# Antibody mutations against a nuclear transport factor 2 family protein

The target is a nuclear transport factor 2 family protein from Pseudomonadota, possibly one domain of a longer chain.

Target sequence: MFKSFLIAISVTFFSLNAFADKASDKVAIEAAVNDYFQGQGEASKERLFRGFAAEHATMVGVVKDETGKEVIKSWKDMTSVLNKWASNKKPAGGDLDGEIISLNVVDDRLAVVLFRSTTRFYDALTLAKVNHEWKIIGKSYILQ

The binder is an antibody Fv, with residues numbered sequentially along each of its heavy and light chains.

Starting design: VH: QVQLQESGPGLVKPSQTLSLTCSFSGFSLKKSLKPVGWIRQPSGKGLEWLAYITNLSSTVYNPSLKSRLTISKDTSKNQVSLKITSVTAADTAVYFCARTRYQSLYYWGQGTLVTVSS VL: DIQMTQSTSSLSASVGDRVTITCRASQRIYSFLAWYQQKPGKAVKLLIYYASKLASGVPSRFSGSGSGTDYTLTISSLQQEDFATYFCQQSESYPETFGQGTKLEIK

Computed backbone of the complex, before any changes:
């Protein structure tokens, strides 16, 4: 009794997309930062709500009050903030310049981005991967 | 004004590497947050997106050609390059570079024809 | 991957006609849809971005509409210079993909 063994190389679905997910993660994080920053300049509701996890994302900033004292301002979610940015009647436009200072990813699921606009603010952005989509879940900022 | 200009070899033999360069004027690749990249069009056919390179030089490739594509940028020359290895007649096309704005391919070069022929 | 379908590959019309070109996405693209015009021997030109926004320098006879998966480009009064091929493109996700194109020919 001799059975011919067909060596079937079972190619389980191996997608270059799986390896590209790590390179794609960095690209997707940059895209989310652009959705936020260019979306604000465009007053684009679609970009802004794609970039942020609006109902859960928070924002905290260090600003000055009317006496010049530094104070912390906080927003418990971004929904009303994004709607306000999208309602801007005099938006700056869709070609804003800025700089991603650094981008770091942990466990392919959590990221921190340091970002600056040309003249107005510095951001620390926290992003998380939620159902294969990168979303901004927190923004902390200071003024330049 | 933003302008893009492709430069390519015109004719490439099968199995060789196709190299393209896009030169930009009217904006700075170093300061650009928006992806720039390449699209091609075989004769009488549709448009096919090939690759983007991001502000931080991360790359995005069309999966159908991914193993053969390399996109890079040289910010000191304000240029982006594309290489396609192991070309065949199927790679004969007009090649365009483009820069995004408003999440769209807002600025296009005029295109350069590359013919793959023995 | 998101597939973009332009069901009409060629369309004949006369100067002055109202022309509508359709584009369907295989899944929702949230108005991240652009329309391009390509004339023989000319660079590709953006007409419409965000499904309905007119690009700079594009004549007002061009308009875009749609949402979800179904989008249209309309030319309200066709001119001689509008003889071209028209492509839709989604930019919701990578790979970015184009429709097959609709060639508009003058009768």
């Amino acid at each position: 009794m001799f059975k011919s063994f067909l060596i079937a190389i079972s190619v389980t679905f191996f997608s270059l997309n799986a390896f590209a997910d790590k390179a794609s993660d960095k690209v997707a994080i940059e895209a989310a930062v652009n959705d936020y920053f260019q979306g604000q300049g465009e007053a684009s509701k679609e970009r802004l709500f794609r970039g942020f996890a609006a109902e859960h994302a928070t924002m905290v900033g260090v600003v000055k009050d009317e006496t010049g004292k530094e104070v912390i301002k906080s927003w418990k979610d971004m929904t009303s903030v994004l709607n306000k940015w999208a309602s801007n009647k005099k938006p700056a436009g869709g070609d804003l310049d800025g700089e991603i200072i650094s981008l770091n990813v942990v466990d392919d699921r959590l990221a921190v981005v340091l970002f600056r606009s040309t003249t107005r603010f510095y951001d620390a952005l926290t992003l998380a991967k939620v159902n294969h989509e990168w979303k901004i879940i927190g923004k902390s900022y200071i003024l330049q | 004004q933003v302008q893009l200009q492709e430069s390519g070899p015109g004719l490439v033999k099968p199995s060789q590497t196709l190299s393209l360069t896009c030169s930009f004027s009217g904006f700075s690749l170093k300061k650009s947050l928006k992806p720039v990249g390449w699209i091609r069009q075989p004769s009488g056919k549709g448009l096919e997106w090939l690759a983007y390179i991001t502000n931080l030089s991360s790359t995005v490739y069309n999966p159908s050609l991914k193993s053969r594509l390399t996109i890079s940028k040289d910010t000191s020359k304000n240029q982006v390059s594309l290489k396609i290895t192991s070309v065949t007649a199927a790679d004969t096309a007009v090649y365009f570079c483009a820069r995004t704005r408003y999440q769209s391919l807002y600025y296009w070069g005029q295109g350069t024809l590359v013919t793959v022929s023995s | 991957d998101i597939q973009m379908t332009q069901s009409t590959s060629s369309l004949s019309a006369s100067v002055g006609d109202r022309v509508t070109i359709t584009c369907r996405a295989s899944q929702r693209i949230y108005s991240f849809l652009a329309w391009y015009q390509q004339k023989p021997g000319k660079a590709v030109k953006l007409l419409i971005y965000y499904a309905s926004k007119l690009a700079s320098g594009v004549p007002s006879r061009f308009s875009g509409s749609g949402s979800g998966t179904d989008y249209t480009l309309t030319i309200s009064s066709l001119q001689q210079e509008d003889f071209a091929t028209y492509f839709c493109q989604q930019s919701e996700s990578y790979p970015e993909t184009f429709g097959q194109g609709t060639k508009l020919e003058i009768k």

The site spans helices, strands and loops. The heavy chain meets the target's helical Val27 and Glu30, a nonpolar patch including Phe37, Ile100 and Phe115, and a loop carrying Gly94 and Asp95. Both chains reach a charged region formed by target Glu42, Glu46, Arg47 and Arg50.

All structures and changes in binding described here are computed, and none is confirmed by measurement.

## Heavy T54F

Would heavy T54F hurt the binder's grip on the target?

Prediction: No, binding should hold steady.

Heavy Thr54, in CDR-H2, rests against target Val27 and Glu30 and hydrogen-bonds to Glu30. Phenylalanine touches both but cannot make that bond. The pose shifts, and heavy Arg101 gains contact with target Gly94. The larger nonpolar surface may offset the lost bond. The starting design remains the best design so far.

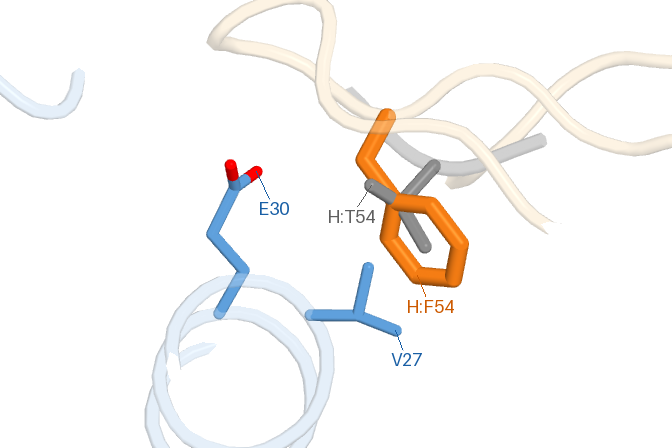
Heavy T54F beside target Val27 and Glu30, with the old side chain in gray, the new one in orange and target residues in blue. Only one of the repeated predictions is pictured each time, with dashes for its possible hydrogen bonds; a bond that most other predictions lack is treated as absent in the text.

## Heavy S58D + light F32R + light Y50N

If heavy S58D + light F32R + light Y50N went into the binder, would the complex be more or less stable?

Prediction: Much less stable.

Heavy Ser58 hydrogen-bonds to target Glu30, light Phe32 lies against target Glu46, Arg47 and Arg50, and light Tyr50 hydrogen-bonds to target Glu42 while touching Arg47. The variant cannot be placed reliably, so its contacts are unknown. Losing two aromatic rings and introducing like charges near Glu30 and the arginines could all contribute, but no single mutation can be blamed. None is kept.

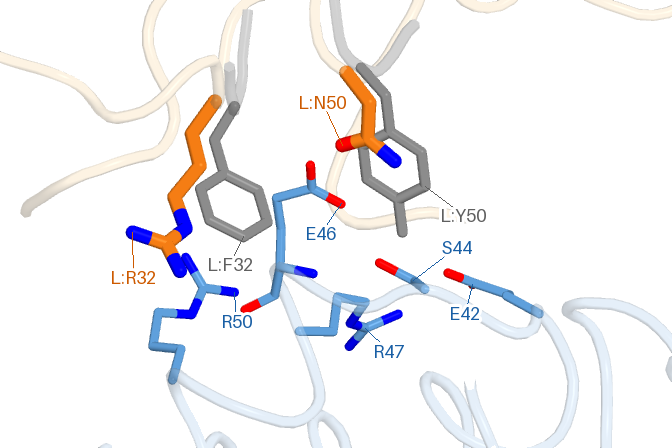
Light F32R + light Y50N laid onto the earlier design's pose, near target Glu42, Glu46, Arg47 and Arg50.

## Light E92Q

Is binding to the target preserved with light E92Q?

Prediction: Preserved and improved.

Light Glu92, in CDR-L3, forms a salt bridge with target Arg50. With glutamine, a backbone hydrogen bond to Arg50 takes its place. Light Ser91 gains another to the same arginine, and heavy Gln103 settles against target Arg47. These contacts seem to outweigh the charge pair, perhaps because a neutral amide costs less to draw out of water. E92Q is carried forward.

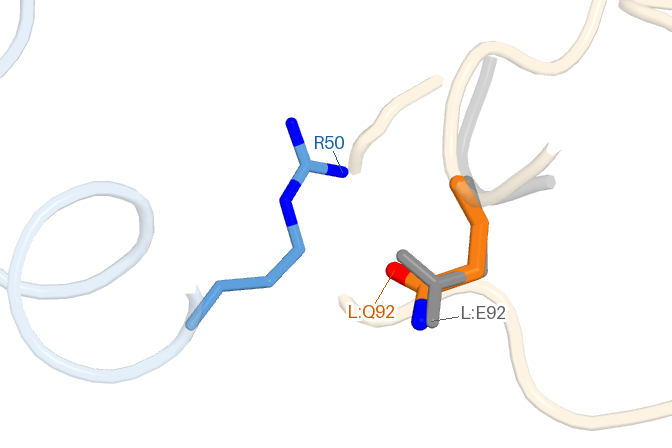
Light E92Q beside target Arg50.

## Heavy L56V

Does heavy L56V reduce the binder's affinity for the target?

Prediction: Yes, affinity seems to decrease.

Heavy Leu56, in CDR-H2, touches target Glu30, Ile100 and Leu103 and makes a backbone hydrogen bond to Glu30. Valine retains only the Ile100 contact. Heavy Lys34 also moves its hydrogen bond from the backbone of target Gly94 to that of Leu96. One carbon shorter, valine probably cannot span this surface, so leucine stays.

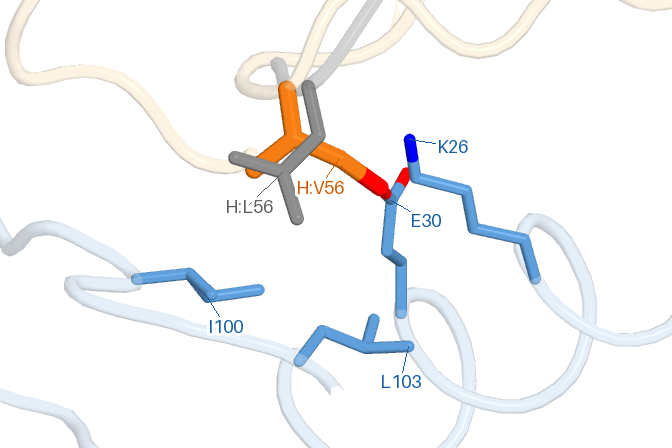
Heavy L56V among target Lys26, Glu30, Ile100 and Leu103.

## Light Q92R

Does light Q92R enhance affinity over the best design so far?

Prediction: No, affinity is comparable.

Like glutamine, light Arg92 makes a backbone hydrogen bond to target Arg50. It adds packing there and a salt bridge to target Glu133, but brings its positive charge close to that of Arg50. Heavy Asn55 also loses a backbone hydrogen bond to target Glu30. The gains and costs appear to cancel, and glutamine is retained.

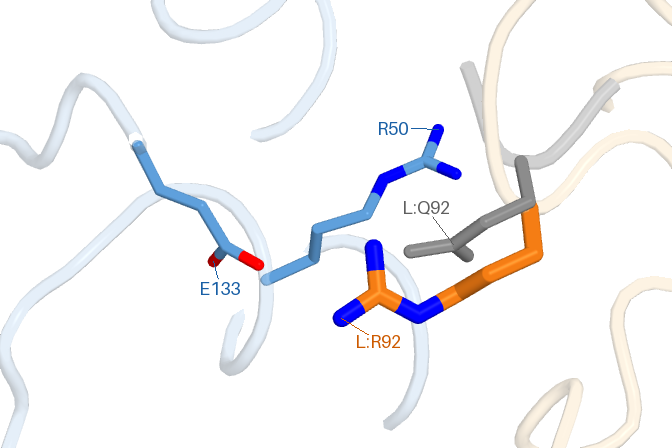
Light Q92R with target Arg50 and Glu133.

## Light F32N

Does binding get worse or better with light F32N?

Prediction: Much worse, most likely.

The ring of light Phe32, in CDR-L1, lies against target Glu46, Arg47 and Arg50. Although charged, these residues offer aliphatic stems and flat end groups that can suit an aromatic partner. Small, polar asparagine probably cannot cover them, though there is no dependable pose to show this. The mutation is dropped.

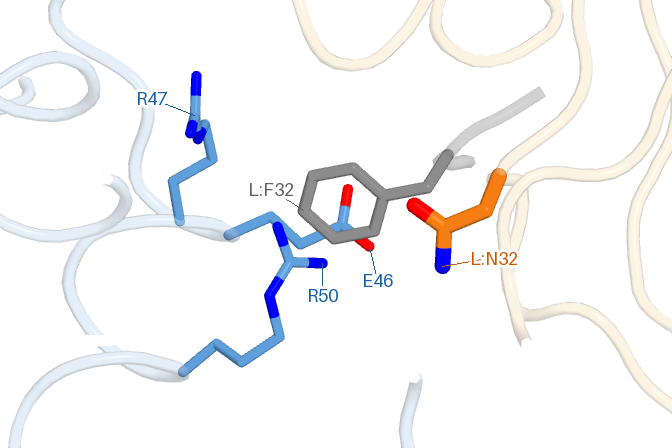
Light F32N near target Glu46, Arg47 and Arg50.

## Light F32Y

Would light F32Y hurt the binder's grip on the target?

Prediction: Yes, it would weaken binding greatly.

Tyrosine keeps the ring that meets target Glu46, Arg47 and Arg50 and adds only a hydroxyl. That group might lack room or a hydrogen-bond partner, but the modelled placement is too uncertain to tell. Aromatic character alone does not seem sufficient here, and light Phe32 stays.

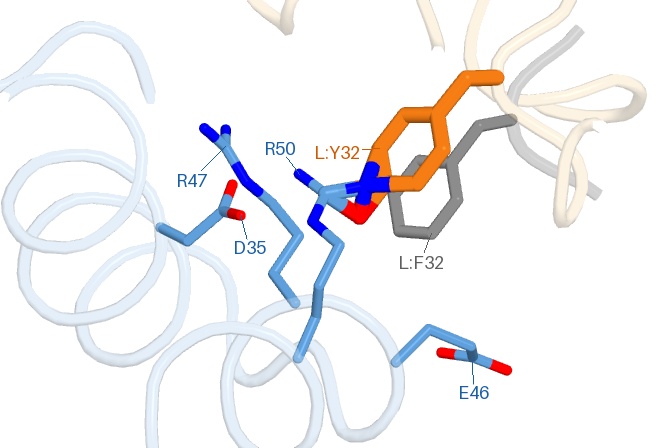
Light F32Y near target Asp35, Glu46, Arg47 and Arg50.

## Heavy S58T

If heavy S58T went into the binder, would the complex be more or less stable?

Prediction: Less stable.

In the best design so far, heavy Ser58 of CDR-H2 only grazes target Lys26, Val27 and Glu30. Threonine keeps the hydroxyl and adds a methyl branch, which might crowd the site or alter the loop. With so little contact before and no reliable pose afterward, the contacts do not explain the result. Serine is retained.

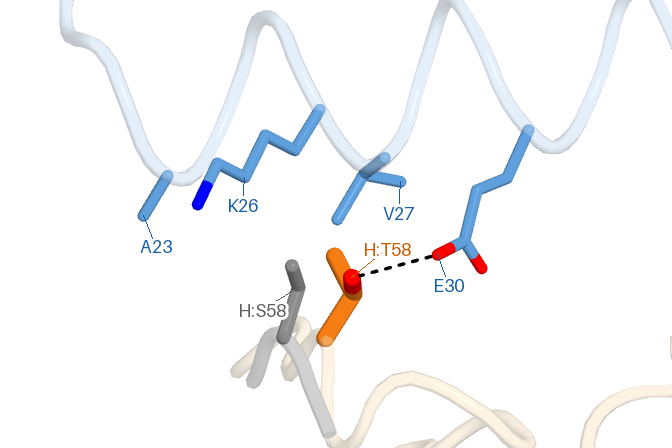
Heavy S58T near target Ala23, Lys26, Val27 and Glu30.

## Heavy R101K

Is binding to the target preserved with heavy R101K?

Prediction: Yes, essentially preserved.

Heavy Arg101, in CDR-H3, leans on target Asp95. Lysine does the same and also touches Gly94. Both side chains are long and positive, and the result suggests that arginine's guanidinium group has no special role here. The best design so far is unchanged.

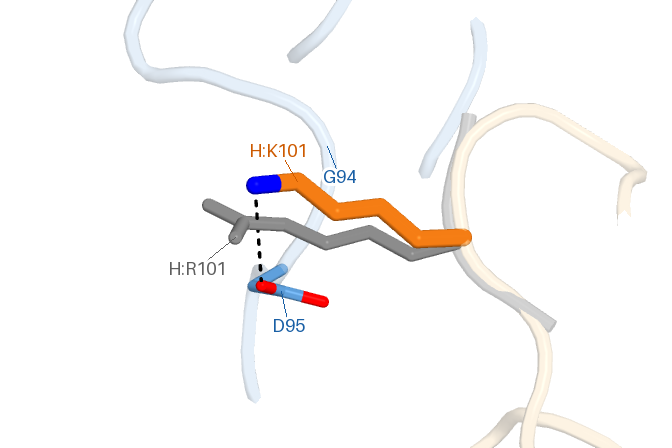
Heavy R101K beside target Gly94 and Asp95.

## Heavy S58F + heavy Y102T + light Y50N

Does heavy S58F + heavy Y102T + light Y50N reduce affinity for the target?

Prediction: Yes, affinity seems to fall.

Heavy Phe58 presses against target Lys26 and Val27, which serine only brushes. Heavy Thr102 keeps tyrosine's contact with target Glu42 and adds a backbone hydrogen bond to it, but loses Gly94. Light Asn50 gives up tyrosine's contacts with target Glu42 and Arg47 and scarcely reaches Ser44.

The pose shifts. Heavy Lys34 trades target Gly94 for Leu96 and Asp97, and heavy Gln103 gains a hydrogen bond to target Arg47. Backbone hydrogen bonds from heavy Leu56 to target Glu30 and from light Gln92 to target Arg50 disappear. The losses seem to dominate, although the mutations' separate effects are unknown. All three are discarded.

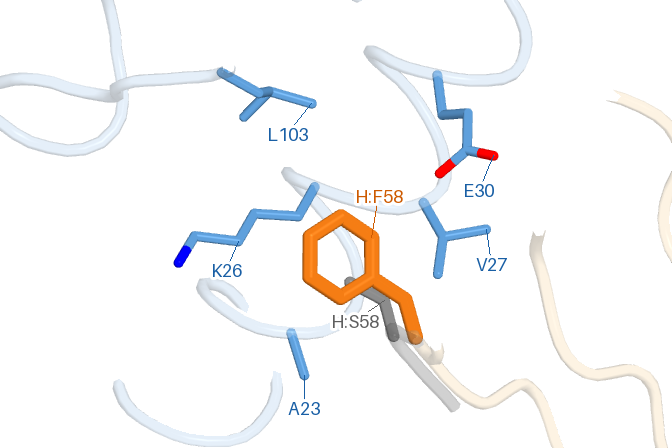
Heavy S58F among target Ala23, Lys26, Val27, Glu30 and Leu103.

## Heavy T54K

Does heavy T54K enhance affinity over the best design so far?

Prediction: No, affinity is sharply diminished.

Heavy Thr54 hydrogen-bonds to target Glu30, so lysine might look like a natural salt-bridge partner. However, the position also touches nonpolar target Val27. Since phenylalanine is tolerated, burying a charge is a likelier problem than bulk, though no trustworthy pose is available to check. The mutation is not kept.

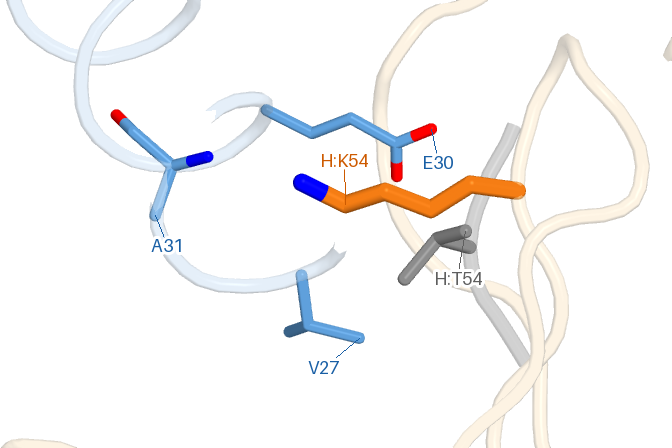
Heavy T54K near target Val27, Glu30 and Ala31.

## Heavy R101N

Does binding get worse or better with heavy R101N?

Prediction: Most likely neither.

The pose moves, and arginine's contact with target Asp95 gives way to a backbone hydrogen bond between heavy Asn101 and target Arg47. Heavy Tyr102 leaves target Glu42 for Ala31, Asn34 and Arg50. Hydrogen bonds from heavy Gln103 to target Arg50 and from light Tyr50 to target Glu42 are lost. The exchange appears even, suggesting that heavy position 101 needs no positive charge. R101N is not carried forward.

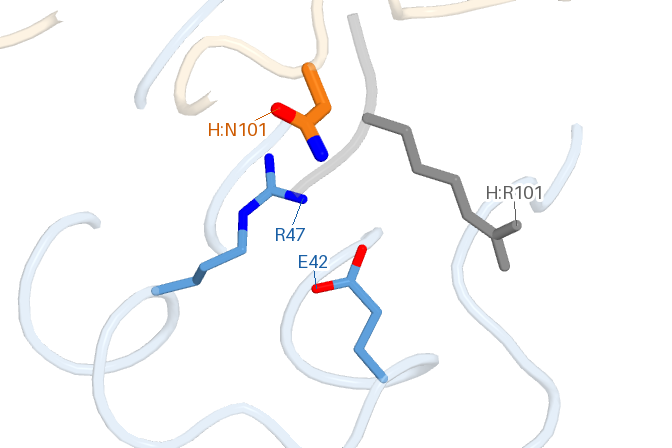
Heavy R101N near target Glu42 and Arg47, with the old binder laid onto the new pose.

## Heavy T54F + R101T + Q103A

Would heavy T54F + R101T + Q103A hurt the binder's grip on the target?

Prediction: No, it would improve it greatly.

Heavy Phe54 loses threonine's hydrogen bond to target Glu30 but covers Ala31 as well as Val27 and Glu30. Heavy Thr101 replaces arginine's packing against target Asp95 with a hydrogen bond to the Gly94 backbone. Heavy Ala103 still touches target Arg47 but lacks glutamine's hydrogen bond to Arg50.

Elsewhere, heavy Tyr102 gains a backbone hydrogen bond to target Glu42, light Tyr50 reaches target Ser44 and Glu46, and heavy Lys34 loses its salt bridge to target Asp95. Smaller CDR-H3 side chains may let the surfaces fit more closely. T54F alone makes little difference in the starting design, and the other two are not tried singly, so the credit belongs to the combination. All three are carried forward.

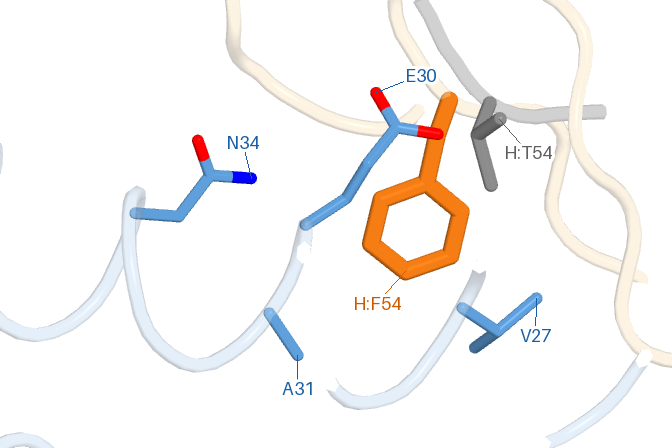
Heavy T54F beside target Val27, Glu30, Ala31 and Asn34.

## Heavy K34N

If heavy K34N went into the binder, would the complex be more or less stable?

Prediction: More stable.

Heavy Lys34, in CDR-H1, now touches target Asp95, hydrogen-bonds to the Leu96 backbone and forms a salt bridge with Asp97. Asparagine instead rests against target Gln38 and hydrogen-bonds to Asp95 and the Gly94 backbone. Its short amide may fit this loop better than flexible lysine does, even though heavy Leu33 loses contact with target Ile100 and heavy Ala103 with target Arg47. K34N is carried forward.

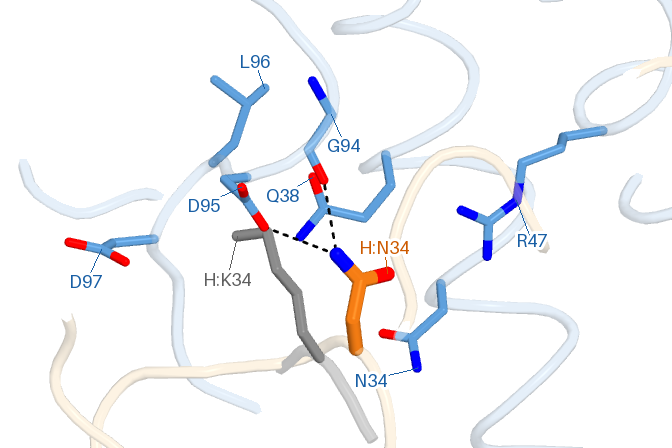
Heavy K34N among target Gln38, Gly94, Asp95, Leu96 and Asp97.

## Heavy S58K

Is binding to the target preserved with heavy S58K?

Prediction: No, it is reduced.

Heavy Ser58 now touches target Lys26 and hydrogen-bonds to Glu30. Lysine keeps only the contact with Lys26, itself positive, and forms no salt bridge to Glu30. Heavy Leu56 also loses target Leu103. New hydrogen bonds from heavy Asn34 to target Asn34 and from heavy Thr101 to target Asp95 apparently do not compensate. As with threonine, a larger side chain may fit poorly here. Serine stays.

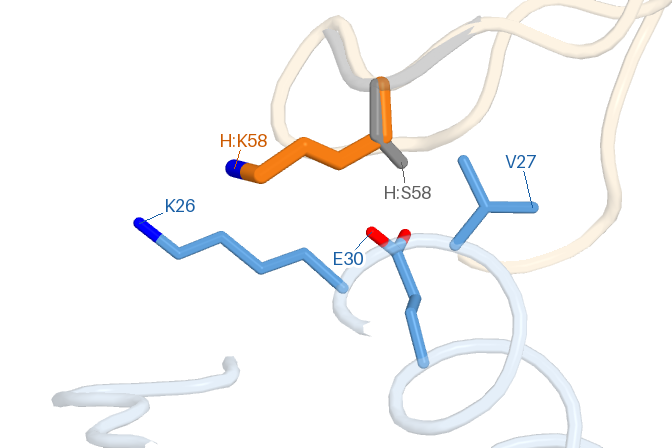
Heavy S58K near target Lys26, Val27 and Glu30.

## The final design

The best design overall carries heavy K34N + T54F + R101T + Q103A and light E92Q. It is predicted to bind far better than the starting design, and its interface is modelled with confidence.

Final sequence: VH: QVQLQESGPGLVKPSQTLSLTCSFSGFSLKKSLNPVGWIRQPSGKGLEWLAYIFNLSSTVYNPSLKSRLTISKDTSKNQVSLKITSVTAADTAVYFCARTTYASLYYWGQGTLVTVSS VL: DIQMTQSTSSLSASVGDRVTITCRASQRIYSFLAWYQQKPGKAVKLLIYYASKLASGVPSRFSGSGSGTDYTLTISSLQQEDFATYFCQQSQSYPETFGQGTKLEIK

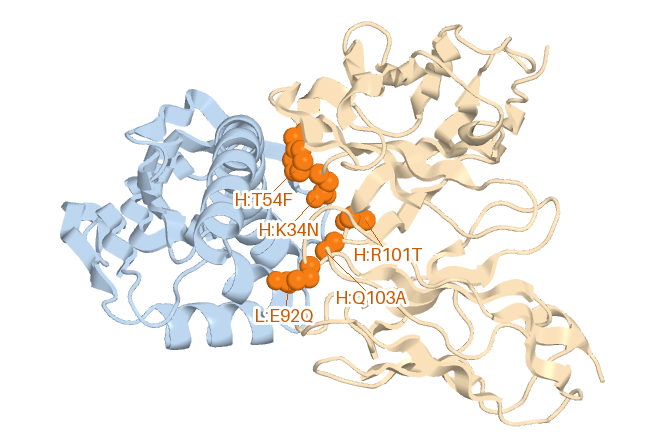
The whole final complex, with the target in pale blue, the binder in pale orange and side chains that differ from the start as orange spheres.

## What this target wants from a binder

Around target Val27 and Glu30, the predictions favor an uncharged packing residue at heavy 54, leucine's reach at heavy 56 and a small serine at heavy 58. Heavy Leu33, which is never varied, covers target Phe37, Gly98 and Phe115.

At target Gly94 and Asp95, they favor short hydrogen-bonding side chains: heavy Asn34 and, in combination with heavy Phe54 and Ala103, threonine at the tolerant heavy position 101. Heavy Arg99, also unvaried, supplies a salt bridge to target Asp95.

In the charged region from target Glu42 to Arg50, they favor phenylalanine at light 32 and glutamine or arginine over glutamate at light 92. Light Tyr50 and heavy Tyr102 both engage target Glu42, though their replacements are tested only in combinations.

The predictions argue most strongly against lysine at heavy 54 and asparagine or tyrosine at light 32, and also against shortening heavy Leu56 or enlarging heavy Ser58. Despite this site's many charges, close packing and well-placed hydrogen bonds appear to count for more than additional salt bridges.